Biochemist: Our target is lumazine-binding protein from Hyphomicrobiales, possibly one domain of it, and the binder is a nanobody. Each chain is numbered sequentially from its first residue.

Target sequence: MRMSNGAEMEAIAGVMADYFRALYEGDTALFAAIFHPDARLYTVAKDQPAGAETVTVIDLPAYLEIVANRQAPAAVSAPRLERILSIDVPTPVTAHVRVQERFFTRFFTDELTLVKANGSWKIVSKVWDFELLAD

Starting nanobody: QVQLQESGGGSVQAGGSLRLSCVASGSISNILAIDWYRQAPGKQRELVAGITIDGGTNYGDFVKGRFTISRDNAKNTVYLQMDSLKPEDTAVYYCAADVERGGVESIFYWGHGTQVTVSS

Structure prediction before any mutation:
């Protein structure tokens, strides 16, 4: 029997709160806890000519290394803006979440795919883009 | 590697003006934004203003229209015009650059800072 969508949406919102906190604090251990070990992250590389765009693909270990070696926003009390745009739970074990977050001058939109296994929701895919903040 | 050098700090009376400069050099092609932060004694560093490569600007709430950030791309220089200065603006002002590497990395470089002192 399937759990109610309300309970699953609350659980997934909790994972997103951890995701936002991990981004702000640069918390690699927390990222490792909420991402599936085989997760993949994708974005279209910036400043490429139209028709010659490339897709950057990184795995979780590479992402954790990036996080560990970059400036955490929390260390400089950087401005913070985060929001969940949608949570979609079409099956008992699959979900899609769209979020937005500020990271310094970058405003990200993330498409996150999650799976539920062994009683917990894990992010298996992040597809993202950003725009630079304007006035 | 990116190097940032601030200048233009000093002492002024309340109500006065100062113009800070931040000159970027080195591997500057991947700079996405240059920001000004400040740190008063015993306080955390806080955002004053930022300007992006596209010319977008943003300001800390305490600025309230008193400061203006601008960029001269030909000189690789970002300016902070500070008007109507108050004693609470006394701080070390740091220039910082947000540099993209490999499409996914953010490397944040800091200048050495310049002292601004506002007397009542």
């Amino acid at each position: 029997m399937r759990m109610s969508n309300g309970a699953e949406m609350e659980a997934i919102a909790g994972v997103m709160a951890d995701y936002f906190r991990a981004l702000y604090e640069g918390d690699t251990a927390l990222f490792a806890a909420i991402f599936h070990p085989d997760a993949r992250l994708y974005t279209v590389a910036k400043d490429q000519p139209a028709g010659a765009e490339t897709v950057t693909v990184i795995d979780l270990p590479a992402y954790l290394e990036i996080v560990a070696n970059r400036q955490a926003p929390a260390a400089v009390s950087a401005p913070r803006l985060e929001r969940i745009l949608s949570i979609d739970v079409p099956t008992p074990v699959t979900a899609h979440v769209r979020v937005q977050e500020r990271f310094f001058t970058r405003f990200f939109t993330d498409e996150l795919t999650l799976v539920k296994a062994n009683g917990s929701w894990k992010i298996v895919s992040k597809v993202w883009d950003f725009e630079l903040l304007a006035d | 590697q990116v190097q940032l050098q601030e200048s233009g700090g000093g002492s002024v009376q309340a109500g006065g003006s100062l113009r800070l400069s931040c000159v970027a050099s080195g591997s500057i092609s991947n700079i996405l934004a240059i920001d000004w932060y400040r740190q008063a004694p015993g306080k955390q560093r806080e955002l004053v203003a930022g300007i992006t490569i596209d010319g977008g600007t943003n300001y800390g709430d305490f600025v309230k229209g008193r400061f203006t950030i601008s960029r001269d791309n030909a000189k690789n220089t970002v300016y902070l015009q500070m008007d109507s200065l108050k004693p609470e603006d006394t701080a070390v002002y740091y220039c910082a650059a947000d540099v993209e590497r490999g499409g996914v990395e953010s490397i944040f470089y800091w200048g050495h800072g310049t002292q601004v002192t506002v007397s009542s």

How does the starting design sit?

Structural biologist: It uses all three CDRs and part of its framework. In CDR3, D98 forms a salt bridge with target R106, V104 rests against target I66 and W128, and F108 meets target Q71 and F104. In CDR2, T57 hydrogen-bonds target D135. Framework residues Y37 and L47 cover target V76 and P79. Every structure and every verdict here is a computed estimate of interface quality; no experiment supports them.

Biochemist: Start in CDR2 with N58L. N58 hydrogen-bonds target R102. What does leucine do?

Structural biologist: Predicted binding is improved, so N58L joins the baseline. L58 gives up that hydrogen bond and nestles among target P79, F104, T105 and L133. The likely reason is that a greasy side chain suits this mostly nonpolar patch better than an amide does.

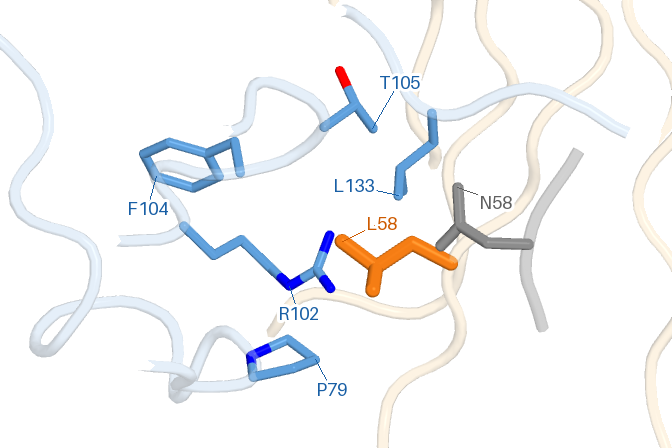
Close-up of N58L, with the old side chain in gray, the new one in orange and target residues P79, R102, F104, T105 and L133 in blue. Throughout, dashed lines are the polar contacts of just the one model drawn; a bond that most other predictions lack is treated as absent in the text.

Biochemist: Next is a CDR3 pair, G103R with S106F. G103 only grazes target T43, A45, T56 and W128, while S106 hydrogen-bonds target R106.

Structural biologist: Predicted binding is reduced, and the baseline stays as it was. R103 reaches a salt bridge with target D129 but also sits close to K46, a like charge. F106 lies against target R70, F103, R106 and F108. Meanwhile, binder E100 loses its salt bridge with target R106, which may outweigh the new contacts. The pair can't be separated.

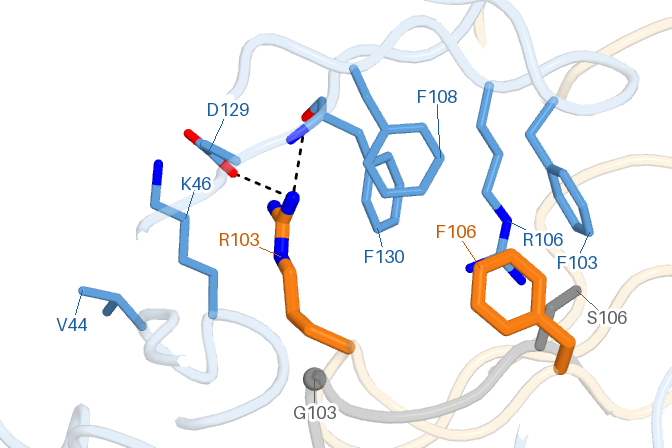
Close-up of G103R and S106F with target residues V44, K46, F103, R106, F108, D129 and F130.

Biochemist: Back in CDR2, take G55Q. G55 lies lightly against target A134 and D135.

Structural biologist: This variant is expected to be a much weaker binder, so G55 stays. Q55 finds no lasting partner on the target. Nearby hydrogen bonds shift, with some gained and some lost, but the contacts don't really explain so large a drop. Perhaps there is little room for a longer side chain.

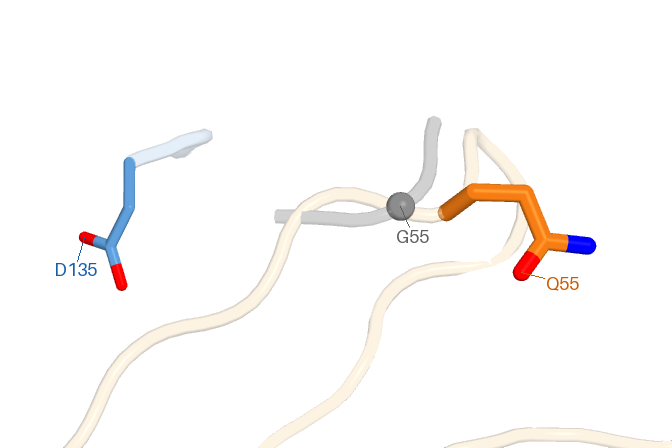
Close-up of G55Q with target residue D135.

Biochemist: In CDR3, E100 contacts target K46 and forms a salt bridge with target R106. What about E100H?

Structural biologist: Computed binding goes down sharply, and E100 is kept. The model doesn't place this variant reliably, so its new contacts can't be read. Histidine lacks glutamate's full negative charge, which plausibly costs it the attraction to those two basic residues.

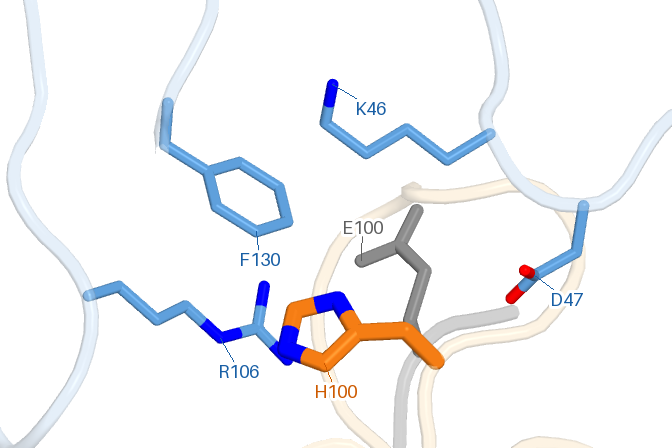
Close-up of E100H, the variant laid onto the earlier design's pose, with target residues K46, D47, R106 and F130.

Biochemist: Position 58 again, now L58R. The leucine sits against target P79, F104, T105 and L133.

Structural biologist: Predicted binding is weaker, and L58 remains. R58 isn't idle: it hydrogen-bonds target T105 and the backbone of L133, and touches A134 and D135. But it also comes near target R102, so repulsion between like charges is a reasonable suspect.

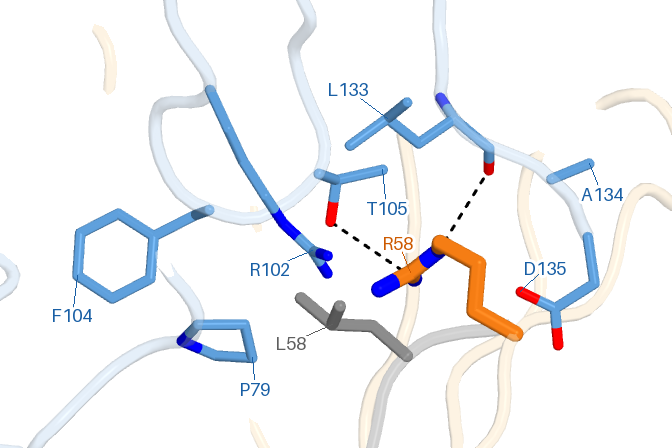
Close-up of L58R with target residues P79, R102, F104, T105, L133, A134 and D135.

Biochemist: Now D98Y, which replaces the CDR3 aspartate that is salt-bridged to target R106.

Structural biologist: Predicted binding is much reduced, so the baseline keeps D98. The nanobody is modelled in a different pose, with Y98 against target A17. Tyrosine can't form the salt bridge, and losing it may be what unsettles the original arrangement.

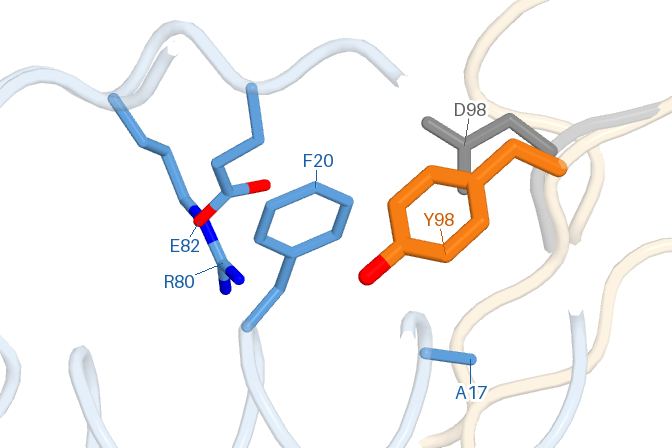
Close-up of D98Y, the old binder laid onto the new pose, with target residues A17, F20, R80 and E82.

Biochemist: What if the charge stays but the side chain grows? This variant is D98E with F108L. D98 holds target R106, and binder F108 leans on target F104.

Structural biologist: It is expected to be a far weaker binder, and neither replacement is adopted. E98 contacts target F104 and T105, with hydrogen bonds to T105, but no longer bridges to R106. L108 touches target Q71 and F104. The lost salt bridge is a plausible cause, though this pair alone can't assign blame.

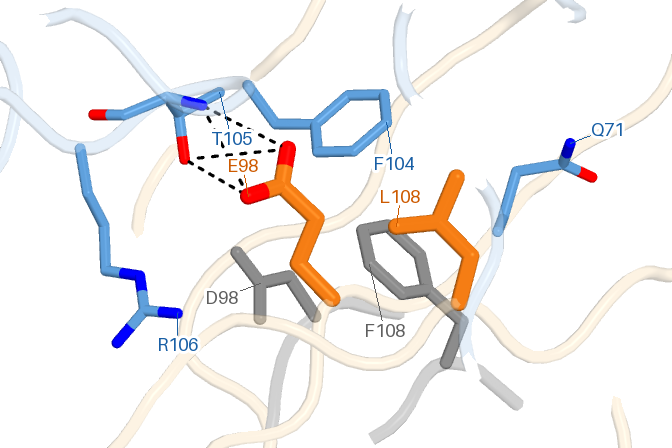
Close-up of D98E and F108L with target residues Q71, F104, T105 and R106.

Biochemist: In CDR2, D54 rests against target A134. Consider D54Y.

Structural biologist: Computed binding goes up, and D54Y joins N58L in the baseline. Y54 still meets A134 and now covers target L132 too. A larger aromatic surface probably suits these nonpolar neighbors better than a small charged group.

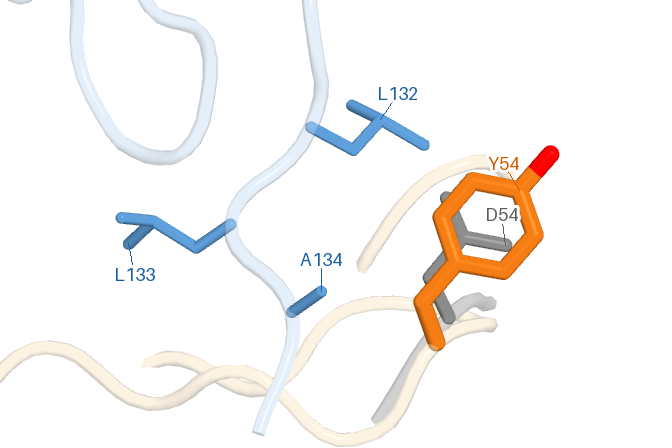
Close-up of D54Y with target residues L132, L133 and A134.

Biochemist: Beside it, I53 also lies on target L132. How does I53P compare?

Structural biologist: Predicted binding is essentially unchanged, and the baseline keeps I53. P53 makes only marginal contact with L132, so the isoleucine's contact there seems to contribute little.

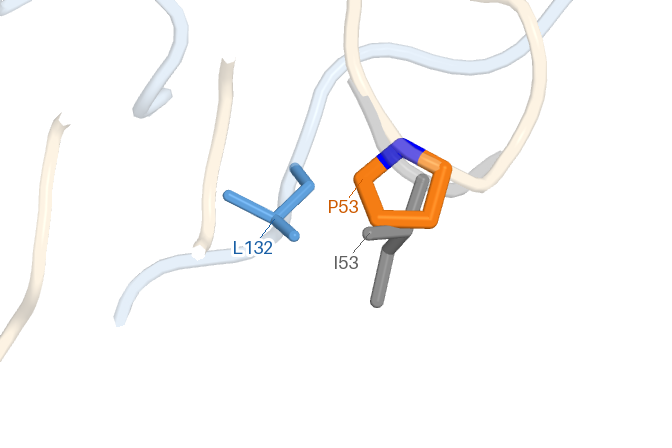
Close-up of I53P with target residue L132.

Biochemist: One more at position 58: L58S. The leucine touches target P79, R102, F104, T105 and L133.

Structural biologist: Predicted binding is much weaker, so L58 stays. S58 hydrogen-bonds target R102, as the original asparagine did, but loses the leucine's nonpolar contacts. That polar link apparently doesn't make up for the lost greasy surface.

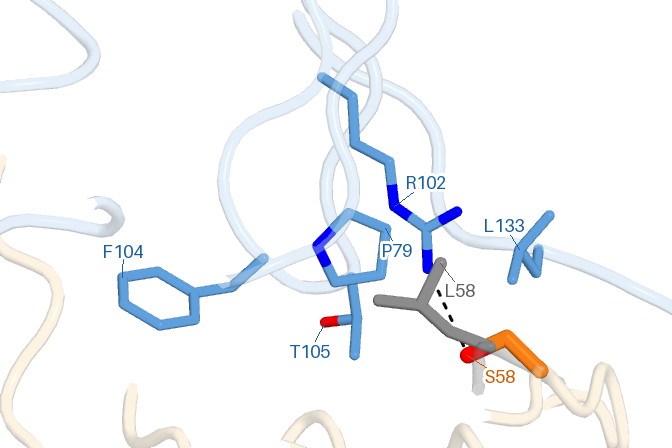
Close-up of L58S with target residues P79, R102, F104, T105 and L133.

Biochemist: Next, G56A in CDR2 together with D98E. G56 pairs backbone to backbone with target L133, and D98 bridges to target R106.

Structural biologist: Computed binding falls a long way, and both original residues stay. A56 touches target L133 and A134 but loses the backbone pairing. E98 hydrogen-bonds target T105, again without the salt bridge. Either loss could matter, and the pair doesn't tell us which does.

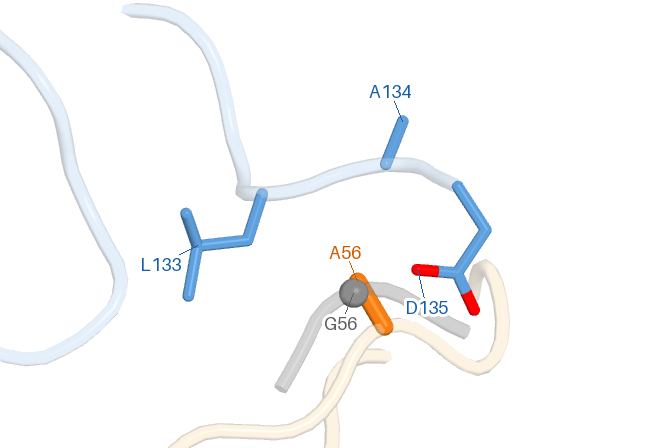
Close-up of G56A with target residues L133, A134 and D135.

Biochemist: Then D98H by itself, against the same salt bridge to target R106.

Structural biologist: It is predicted to be a much weaker binder, and D98 is retained. H98 settles on nothing in the target. As with tyrosine, the salt bridge is gone, and that is the simplest explanation.

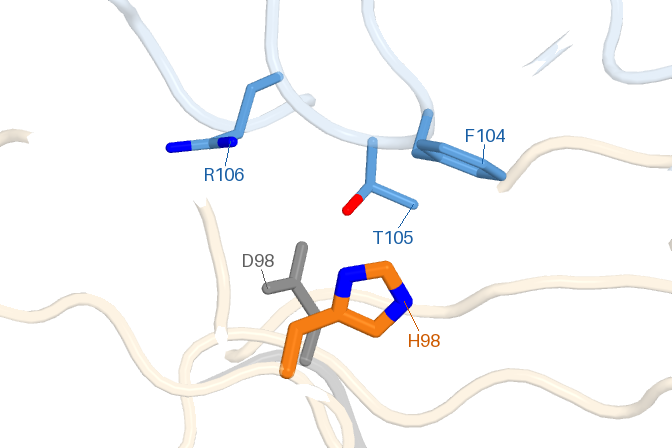
Close-up of D98H with target residues F104, T105 and R106.

Biochemist: Further along CDR3 is the pair E105V and I107P. E105 only brushes target R106, and I107 has no lasting contact.

Structural biologist: Predicted binding is improved, and both replacements enter the baseline. V105 now lies against target R70, F103, R106 and F108, while P107 just reaches N69. Binder E100 also gains a hydrogen bond to the backbone of target K46. V105's nonpolar contacts probably help, but proline's share is unknown.

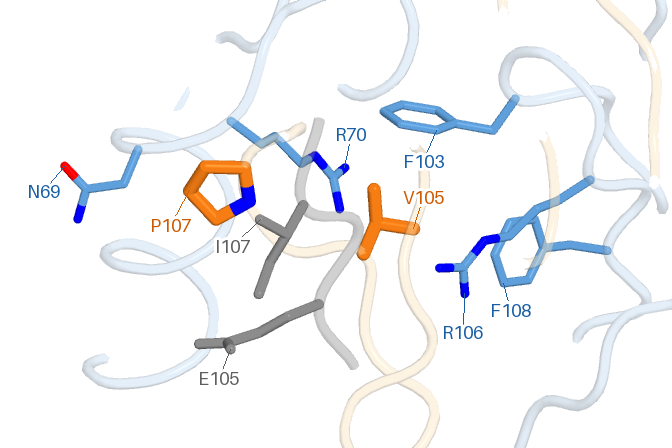
Close-up of E105V and I107P with target residues N69, R70, F103, R106 and F108.

Biochemist: Let's test G56 alone, with G56I. The glycine still pairs with the backbone of target L133.

Structural biologist: Predicted binding is greatly reduced, so the glycine stays. The variant isn't placed with any certainty, leaving no contacts to interpret. A bulky, branched side chain may simply not fit so close to the target's backbone.

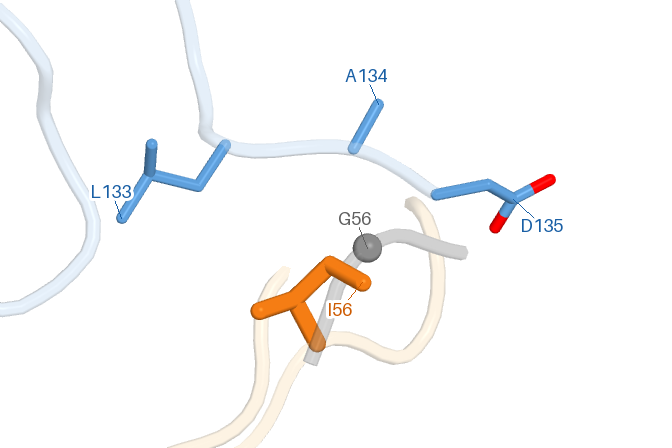
Close-up of G56I with target residues L133, A134 and D135.

Biochemist: And E100W? E100 now bridges to target R106, hydrogen-bonds the backbone of K46 and touches D47, despite the like charge there.

Structural biologist: This one is expected to bind far more weakly, and E100 is kept. W100 covers target K46, D47 and F130, but the salt bridge and hydrogen bond disappear. Aromatic surface seems a poor substitute for negative charge here.

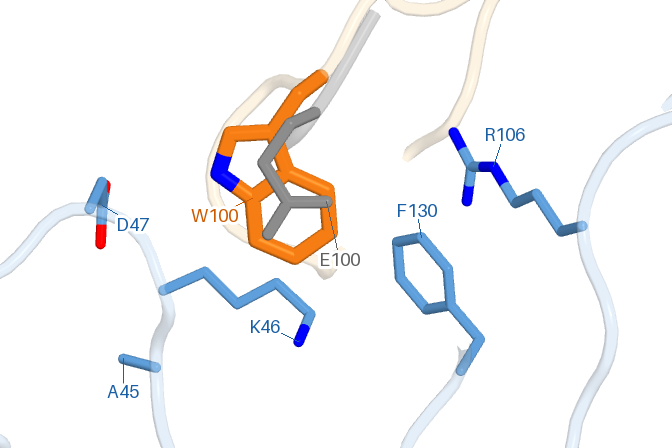
Close-up of E100W with target residues A45, K46, D47, R106 and F130.

Biochemist: Now A33K in CDR1 with G102F in CDR3. A33 touches target T105, and G102's backbone hydrogen-bonds target D47 and T56.

Structural biologist: Computed binding drops heavily, and neither replacement is kept. The predicted placement is too uncertain to show new contacts. Both side chains are much larger than the originals, so crowding is possible, but the two effects can't be separated.

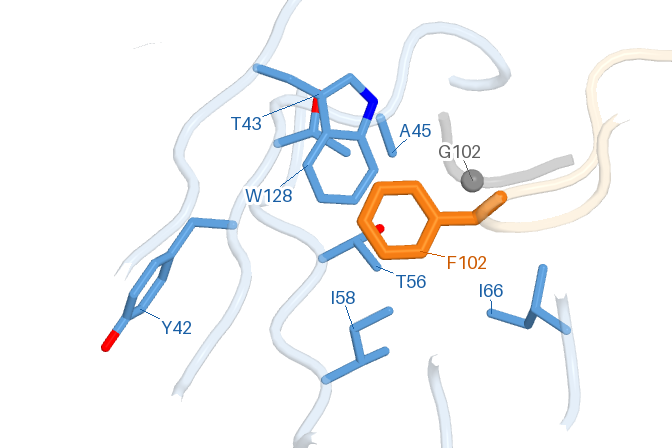
Close-up of G102F, the variant laid onto the earlier design's pose, with target residues Y42, T43, A45, T56, I58, I66 and W128.

Biochemist: F108L returns, this time alone. Binder F108 sits on target F104.

Structural biologist: Predicted binding is about the same, and the baseline keeps F108. L108 shifts to target Q71, so either nonpolar side chain seems acceptable. That makes D98E the likelier culprit in the earlier pair, although the baseline has changed since then.

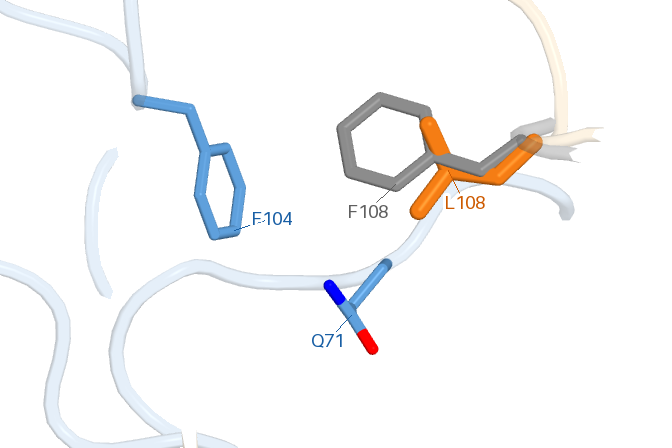
Close-up of F108L with target residues Q71 and F104.

Biochemist: Consider G56R with G102P. Both glycines use their backbones: G56 with target L133, G102 with target D47 and T56.

Structural biologist: Predicted binding is far weaker, and both glycines remain. Again, the pose is too uncertain to read. Proline has no backbone N–H to offer, and arginine is bulky, so either could disturb this pairing.

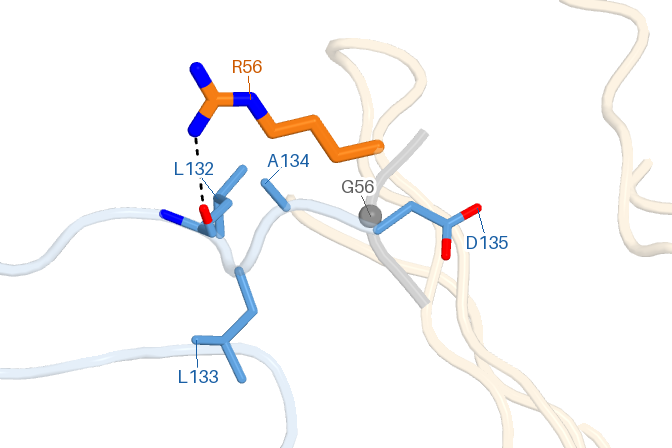
Close-up of G56R with target residues L132, L133, A134 and D135.

Biochemist: So which design comes out on top?

Structural biologist: The baseline carrying N58L, D54Y, E105V and I107P. It is predicted to be a far stronger binder than the starting design, and its modelled interface is confident.

Final nanobody: QVQLQESGGGSVQAGGSLRLSCVASGSISNILAIDWYRQAPGKQRELVAGITIYGGTLYGDFVKGRFTISRDNAKNTVYLQMDSLKPEDTAVYYCAADVERGGVVSPFYWGHGTQVTVSS

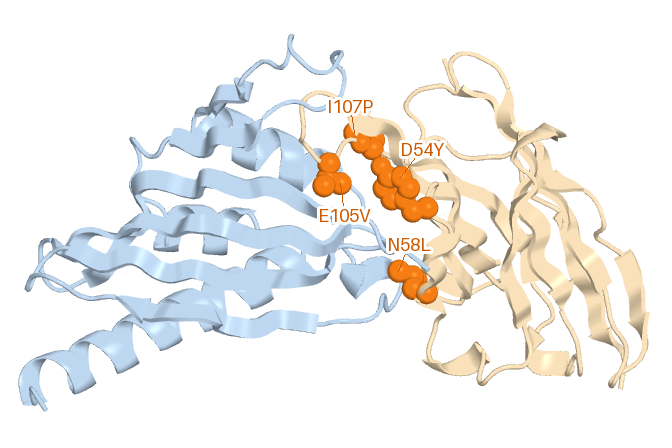
The whole final complex, with the target in pale blue, the binder in pale orange and the side chains that differ from the start as orange spheres.

Biochemist: What does this target want from a binder?

Structural biologist: The predictions favor negative charge facing target R106. At position 98 that means aspartate: tyrosine and histidine each fare far worse alone, and glutamate does so in both pairs tested. At position 100, glutamate is favored over histidine and tryptophan.

Around that charged center, they favor nonpolar surface. Position 58 wants leucine, not serine or arginine, against target P79, F104, T105 and L133. Tyrosine at 54 suits L132 and A134. Valine at 105 probably suits the patch around F103 and F108, though it was tested only alongside I107P. Positions 53 and 108 look more tolerant.

Biochemist: And what should a designer avoid?

Structural biologist: Adding side chains to the CDR2 glycines. G55Q and G56I each do badly alone, and alanine or arginine at 56 does badly in pairs. G102 probably deserves the same care, since its backbone contacts the target, but it was only changed alongside other residues. More broadly, a new contact isn't enough if it costs a salt bridge, a backbone pairing or a good nonpolar fit.